# Side-chain swaps in a minibinder against a bacterial dehydratase

The surface covered by the binder comprised a helix, an exposed strand edge and neighbouring loops of a putative bacterial pterin-4-alpha-carbinolamine dehydratase. The 85-residue minibinder lay across it with a sheet of its own. All structures and outcomes described here came from computation, and none was measured experimentally.

Target sequence: MARMNERQIAAALRSLRGWKRDGGSFRRTFRRKDFAAAMGFVQSVALLAERMDHHPDIDIRWNTVTLVLSTRSEGGITHRDVDLAERINSLS

Starting binder sequence: STQTFSFFLPSGRRVTVRVEFDDPNAELSGEETFEVRRSADGSSYESEYRQTLLYRDASGRVVRERPFRVRVRYDKNEPVRVEIS

Here is the predicted structure of the unmutated complex.
């Protein structure tokens, strides 16, 4: 999948609730009730990523999870990052 | 404090989780288990994380332990399901 240009990225971001552009990546922070709930979210994200064969960077601070999405092989953001962000937003 | 652990997905990909605690009196026991399984046909995934939270008082004594388990199941055409106990 080819790297998206700036216009494509801006358009995608308008529909990606809660995600922000951070250089060559998408970034979003999620807050959960406690660490166990944060781990449930992390495990959910990991399994989605496994099925899509596209994995985020994951950082946990107690009950707060920060996800960073990019396509390293392309040096930027691709439609795979957009698709993963959409799937992550659909987790309940 | 900062604690780090990793686990492997069925694809062989390693996921590293870095945990930073803002509460100086709470920590992970360091004794955890993490398992991920994929069904034979690849249509479902299941993971289970087991861990214990330790709480210490100002003198460093453990005054509370909270073991917990987080199970997650993902079937291809179903919402992801999470169970915490």
């Amino acid at each position: 999948m080819a790297r998206m240009n700036e216009r494509q990225i801006a358009a995608a971001l308008r529909s990606l609730r809660g995600w922000k552009r951070d250089g060559g990546s998408f970034r979003r922070t999620f807050r959960r009730k406690d660490f166990a709930a944060a781990m449930g979210f992390v495990q959910s994200v990991a399994l989605l990523a496994e099925r899509m064969d596209h994995h985020p960077d994951i950082d946990i601070r107690w009950n707060t999870v920060t996800l960073v999405l990019s396509t390293r092989s392309e040096g930027g953001i691709t439609h795979r990052d957009v698709d993963l962000a959409e799937r992550i937003n659909s987790l309940s | 404090s900062t604690q780090t652990f990793s686990f492997f997905l069925p694809s062989g990909r390693r996921v590293t989780v870095r945990v930073e605690f803002d509460d100086p009196n709470a920590e992970l026991s360091g004794e955890e288990t993490f398992e991920v399984r994929r069904s034979a046909d690849g249509s479902s995934y299941e993971s289970e994380y087991r861990q214990t939270l330790l709480y210490r008082d100002a003198s460093g004594r453990v005054v509370r332990e909270r073991p917990f388990r987080v199970r997650v199941r993902y079937d291809k055409n179903e919402p992801v399901r999470v169970e915490i106990s």

Each design was made from the best binder so far, termed the parent, and compared with it.

## Glu20→Asp

Glu20, on the binder's second strand, made backbone hydrogen bonds to the target's Ile60 and Trp62 and a salt bridge to its Arg61. In silico, the variant's affinity improved, and it became the parent. Aspartate kept all these contacts, so its shorter, less flexible side chain may have formed the same bridge at less cost.

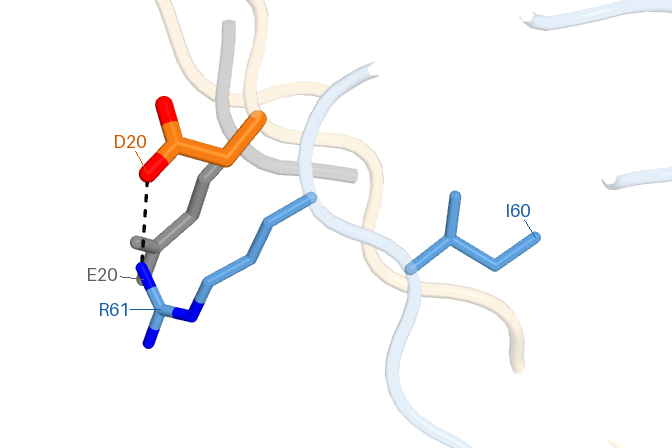
Glu20→Asp beside target Ile60 and Arg61, with the old side chain gray, the new one orange and target residues blue. These views use one predicted model apiece and draw its polar contacts as dashes; the discussion ignores those that don't recur across predictions.

## Arg18→Ala

On the same strand, Arg18 formed a salt bridge with the target's Asp59 and paired with its Ile60 backbone. Once alanine was introduced, the binder was predicted to be far weaker, and the swap was dropped. No reliable complex emerged, suggesting that this strand pairing depended on a long or positive side chain.

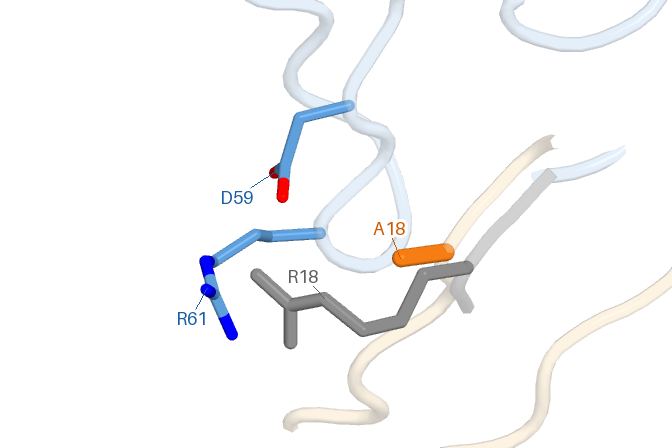
Arg18→Ala with target Asp59 and Arg61.

## Val19→Ile

The intervening Val19 rested against the target's Phe35. In summary, the predicted change was neutral, and the parent stood. Isoleucine, also branched and hydrophobic, still met Phe35, although binder Phe21 lost contact with target Trp62.

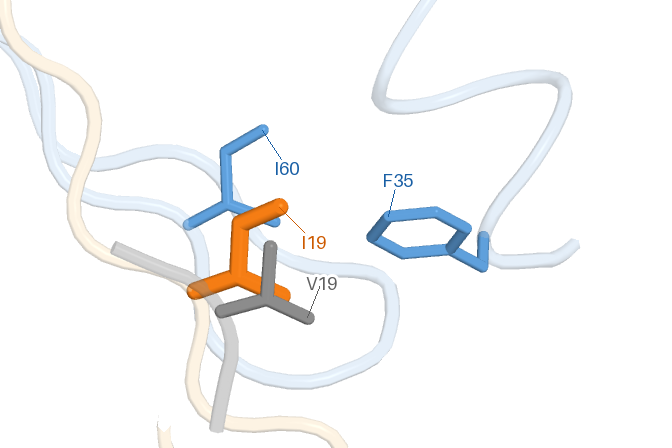
Val19→Ile with target Phe35 and Ile60.

## Ser11→Asp + Val70→Ala

Ser11, in a binder loop, hydrogen-bonded to the target's Glu50, while Val70, on the fifth strand, covered its Ala36, Met39 and Gln43. Computed affinity fell far below the parent's, and both swaps were discarded. The complex could not be modelled with confidence. Repulsion from Glu50 or a cavity left by alanine could have been responsible.

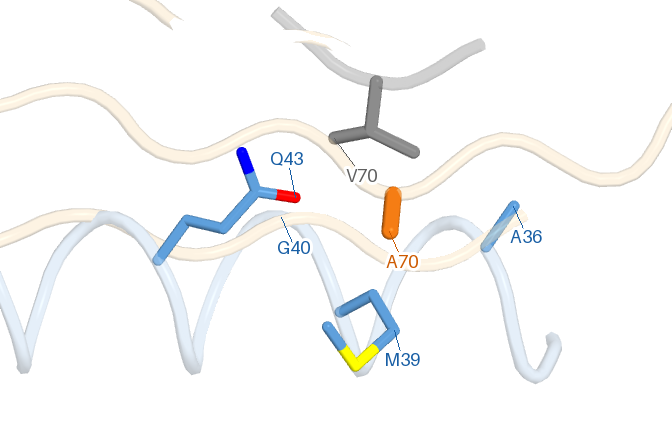
Val70→Ala, laid onto the parent's pose, with target Ala36, Met39, Gly40 and Gln43.

## Asp22→Pro

The binder's loop residue Asp22 only grazed target Trp62. With proline, the modelled binder was neither tighter nor weaker, and the parent was retained. The ring settled against the tryptophan, but this contact apparently added little.

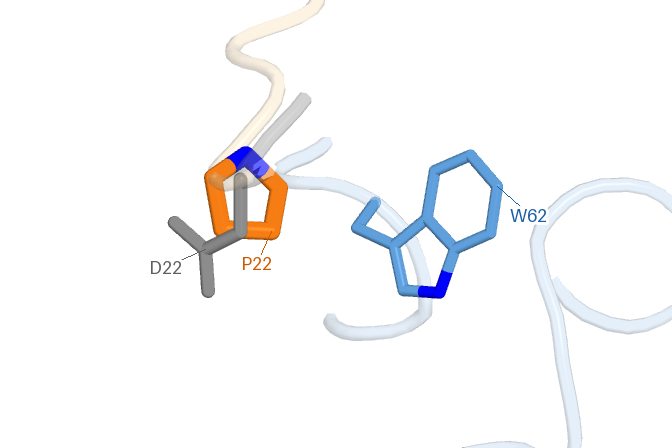
Asp22→Pro with target Trp62.

## Leu9→Thr + Arg38→Ala

Leu9, on the binder's first strand, leaned on the target's Glu50; Arg38, on the third, had no persistent partner in the target. The pair amounted to a large predicted setback and was not kept. Threonine hydrogen-bonded to Glu50, while binder Ser43 lost its bond to target Arg51. A polar contact may have been a poor substitute for leucine's bulk, though Arg38 could have mattered to the fold.

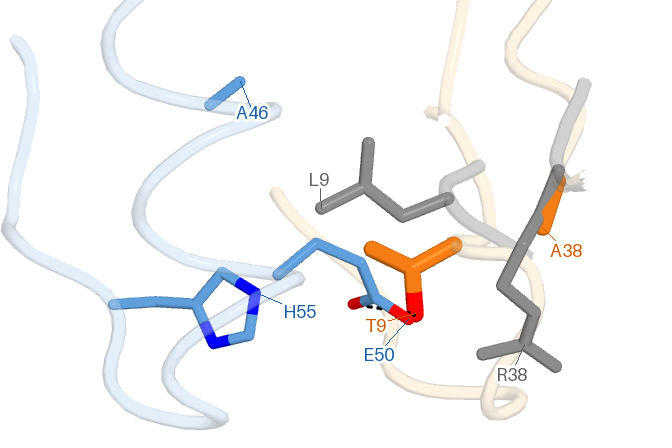
Leu9→Thr + Arg38→Ala with target Ala46, Glu50 and His55.

## Arg18→Glu + Tyr49→Met

Arg18 bridged to target Asp59, and Tyr49, on the binder's fourth strand, lay against target Phe35 and Met39. In silico, affinity declined steeply, leaving the parent in place. Glutamate put a negative charge beside Asp59, and methionine exchanged Phe35 for target Gln43. Repulsion was plausible given the Arg18→Ala result, but both swaps may have contributed.

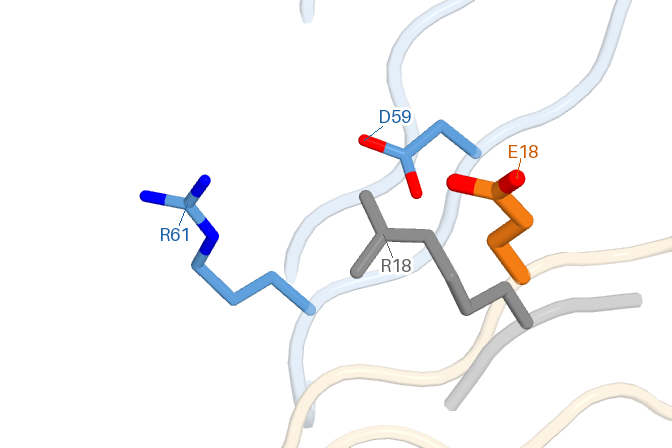
Arg18→Glu with target Asp59 and Arg61.

## Lys76→Pro

Lys76, in a binder loop, brushed the target's Arg51. Once proline was introduced, predicted binding was about the same, and the swap was set aside. Proline made no lasting contact, suggesting that the position contributed little.

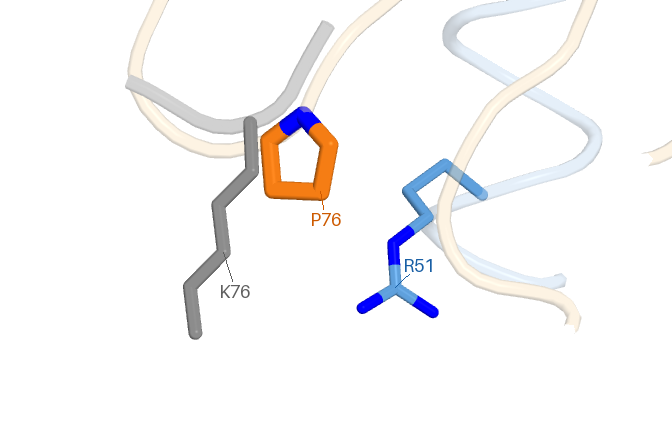
Lys76→Pro with target Arg51.

## Leu9→Met + Arg18→Lys

These swaps replaced the leucine against target Glu50 and the arginine bridging to target Asp59. The computed result was a neutral change, and neither was adopted. Methionine reached the target's Ala46 and Leu47 as well as Glu50. Lysine kept the backbone pairing without the salt bridge, so a long, positive side chain may have sufficed, unless methionine masked a loss.

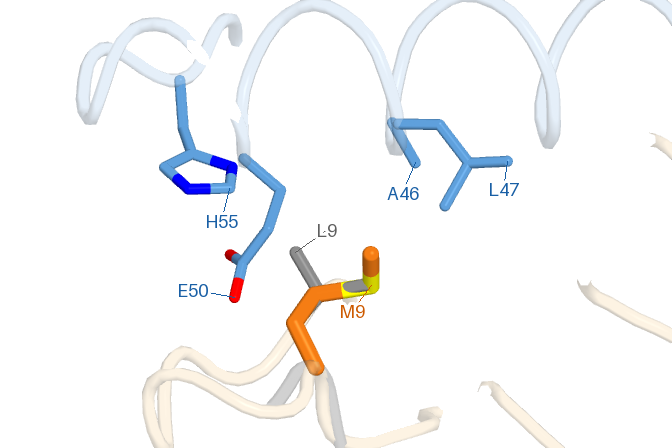
Leu9→Met with target Ala46, Leu47, Glu50 and His55.

## Asp22→Pro + Tyr74→Glu

Asp22 lay at the fringe of target Trp62, and Tyr74, on the binder's fifth strand, covered target Leu47, Leu48 and Arg51. Modelled affinity improved over the parent, and both swaps were carried forward. Proline again met Trp62. Glutamate gave up Leu48 but formed a salt bridge with Arg51, while binder Arg18 lost its backbone bond to target Ile60. Because proline alone had been neutral, the new charge pair was the likelier source of the gain.

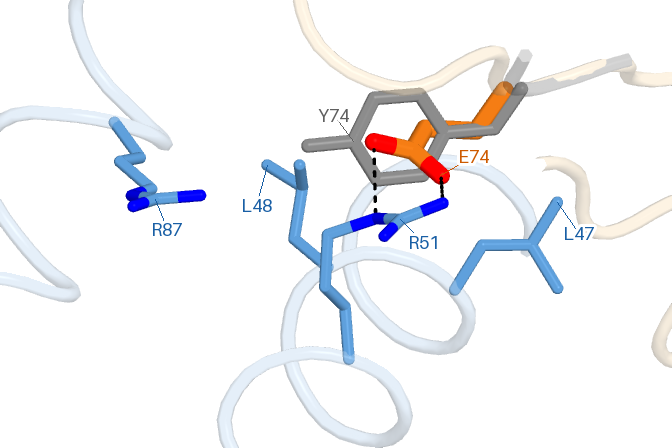
Tyr74→Glu with target Leu47, Leu48, Arg51 and Arg87.

## Ser11→Tyr + Val82→Gly

Ser11 hydrogen-bonded to target Glu50, whereas Val82, on the binder's sixth strand, only skimmed target Gly40 and Ser44. With both swaps, the binder was predicted to be much weaker, and they were abandoned. No dependable pose was found. Tyrosine may have crowded the loop, or glycine may have destabilized the strand.

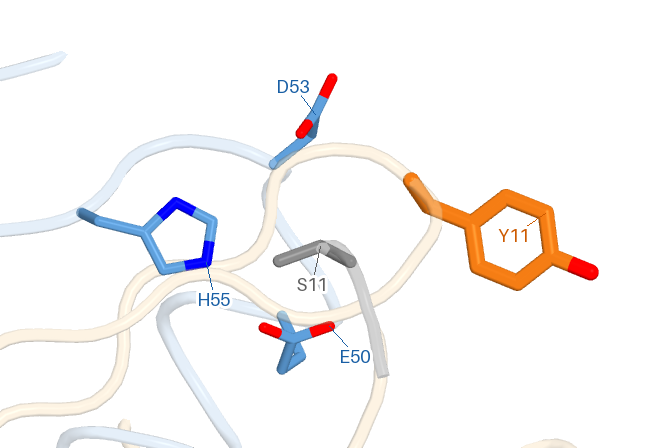
Ser11→Tyr, laid onto the parent's pose, with target Glu50, Asp53 and His55.

## Val17→Thr

Val17, on the binder's second strand, packed against the target's Ile60. Overall, the swap was a predicted setback and was rejected. Threonine kept that contact, but binder Phe5 lost target Phe35. As the two side chains have similar shapes, the likely cost was a hydroxyl in hydrophobic surroundings.

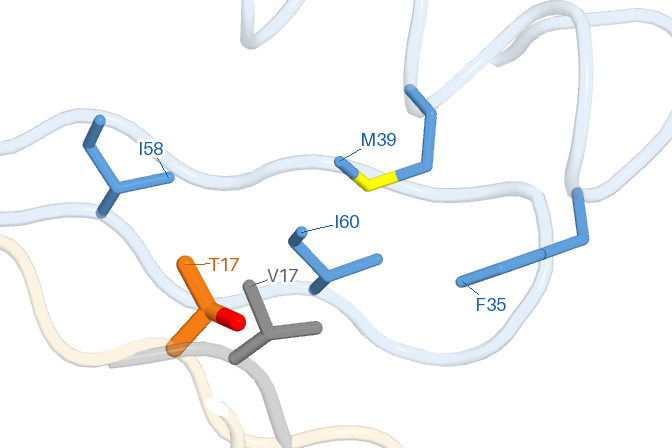
Val17→Thr with target Phe35, Met39, Ile58 and Ile60.

## Glu46→Asp + Tyr49→Phe

On the binder's fourth strand, Glu46 lightly touched target Leu47, and Tyr49 met target Phe35 and Met39. In silico, affinity declined relative to the parent, which was kept. Aspartate had no stable target contact, and phenylalanine retained both partners. These small differences did not readily explain the decline.

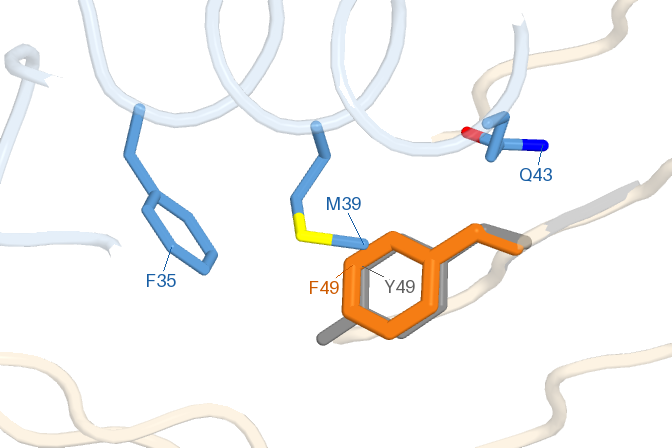
Tyr49→Phe with target Phe35, Met39 and Gln43.

## Leu9→Val + Val17→Ala

In this parent, Leu9 contacted target Ala46 and Glu50, and Val17 contacted target Ile60. Once both were shortened, the binder was expected to be weaker, and the design went no further. Valine lost both partners and binder Ser11 lost its backbone bond to Glu50, while alanine still touched Ile60. Lost hydrophobic bulk at either site probably outweighed the backbone bonds to Ile60 gained by binder Arg18 and Val19.

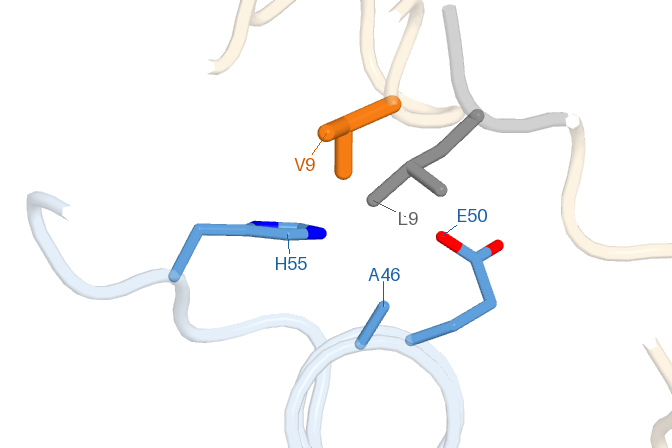
Leu9→Val with target Ala46, Glu50 and His55.

## Val15→Ile + Phe34→Met

Val15, on the binder's second strand, just reached target Ile58, and Phe34, on the third, lay against target Gln43. The pair gave a predicted improvement and defined the new parent. Isoleucine grazed target His55 as well as Ile58, methionine kept Gln43, and binder Arg18 regained its backbone bond to target Ile60. A subtly better fit was possible, but neither swap could be credited alone.

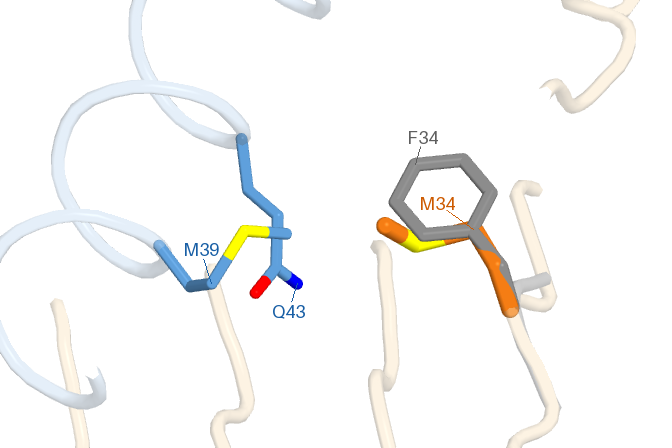
Phe34→Met with target Met39 and Gln43.

## Lys76→Pro

Binder Lys76 now rested on the target's Arg51. The variant's computed affinity was on par with that of the parent, which remained. Proline also rested on Arg51, again suggesting a tolerant position.

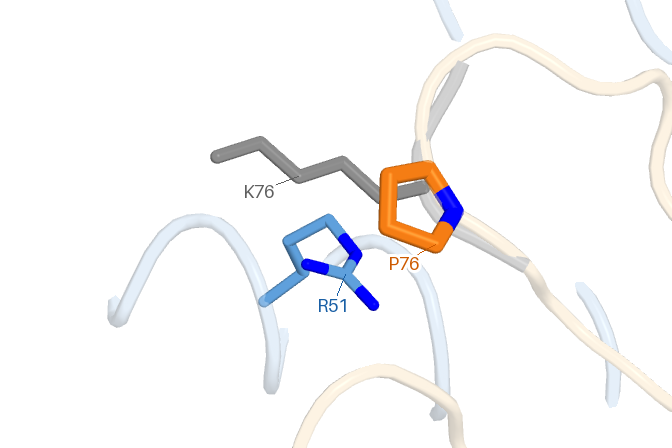
Lys76→Pro with target Arg51.

## Val19→Ile + Lys76→Pro

Binder Val19 and Lys76 contacted target Phe35 and Arg51, respectively. With both swaps, the modelled binder was neither tighter nor weaker, and they were not adopted. Both contacts persisted and isoleucine also reached target Ile60, but the extra packing brought no evident benefit.

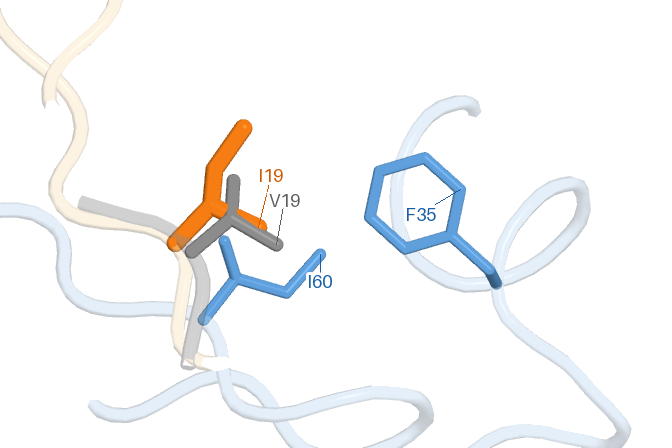
Val19→Ile with target Phe35 and Ile60.

## What the target wanted from a binder

The best design carried Val15→Ile + Glu20→Asp + Asp22→Pro + Phe34→Met + Tyr74→Glu. It had a confidently modelled interface and was predicted to bind far better than the starting design.

Final binder sequence: STQTFSFFLPSGRRITVRVDFPDPNAELSGEETMEVRRSADGSSYESEYRQTLLYRDASGRVVRERPFRVRVREDKNEPVRVEIS

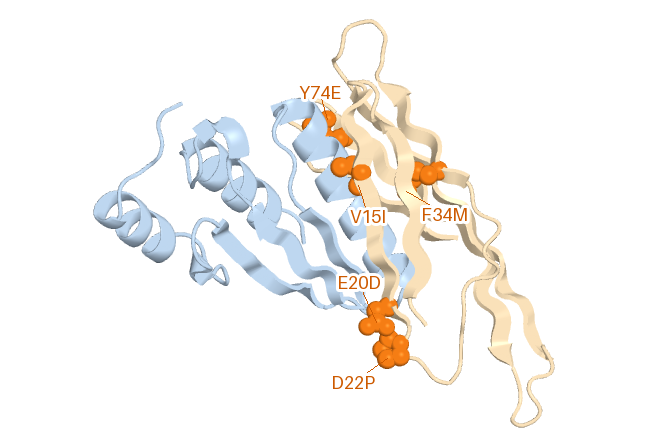
The final complex, with the target pale blue, the binder pale orange and side chains differing from the start as orange spheres.

The predictions favored a binder strand paired with the target's backbone at Ile60 and Trp62, with matching charges: a long, positive residue at binder position 18 near target Asp59, and aspartate at 20 against target Arg61. Glutamate at binder position 74, opposite target Arg51, also appeared beneficial.

Hydrophobic binder residues carried much of the remaining interface: Val17 on target Ile60, Val19 and Tyr49 on target Phe35, and Leu9, Val70 and Val72 along the target helix. Position 9 seemed to need the reach of leucine or methionine, and Ser11 supplied hydrogen bonds to target Glu50. Binder positions 19, 22 and 76 tolerated the swaps tried.

The predictions argued against alanine at binder position 18 and a polar residue at 17. Less certainly, since these swaps came only in pairs, they disfavored an acid at 18, replacing Ser11 or Tyr49, and shrinking residues 9, 17, 70 or 82.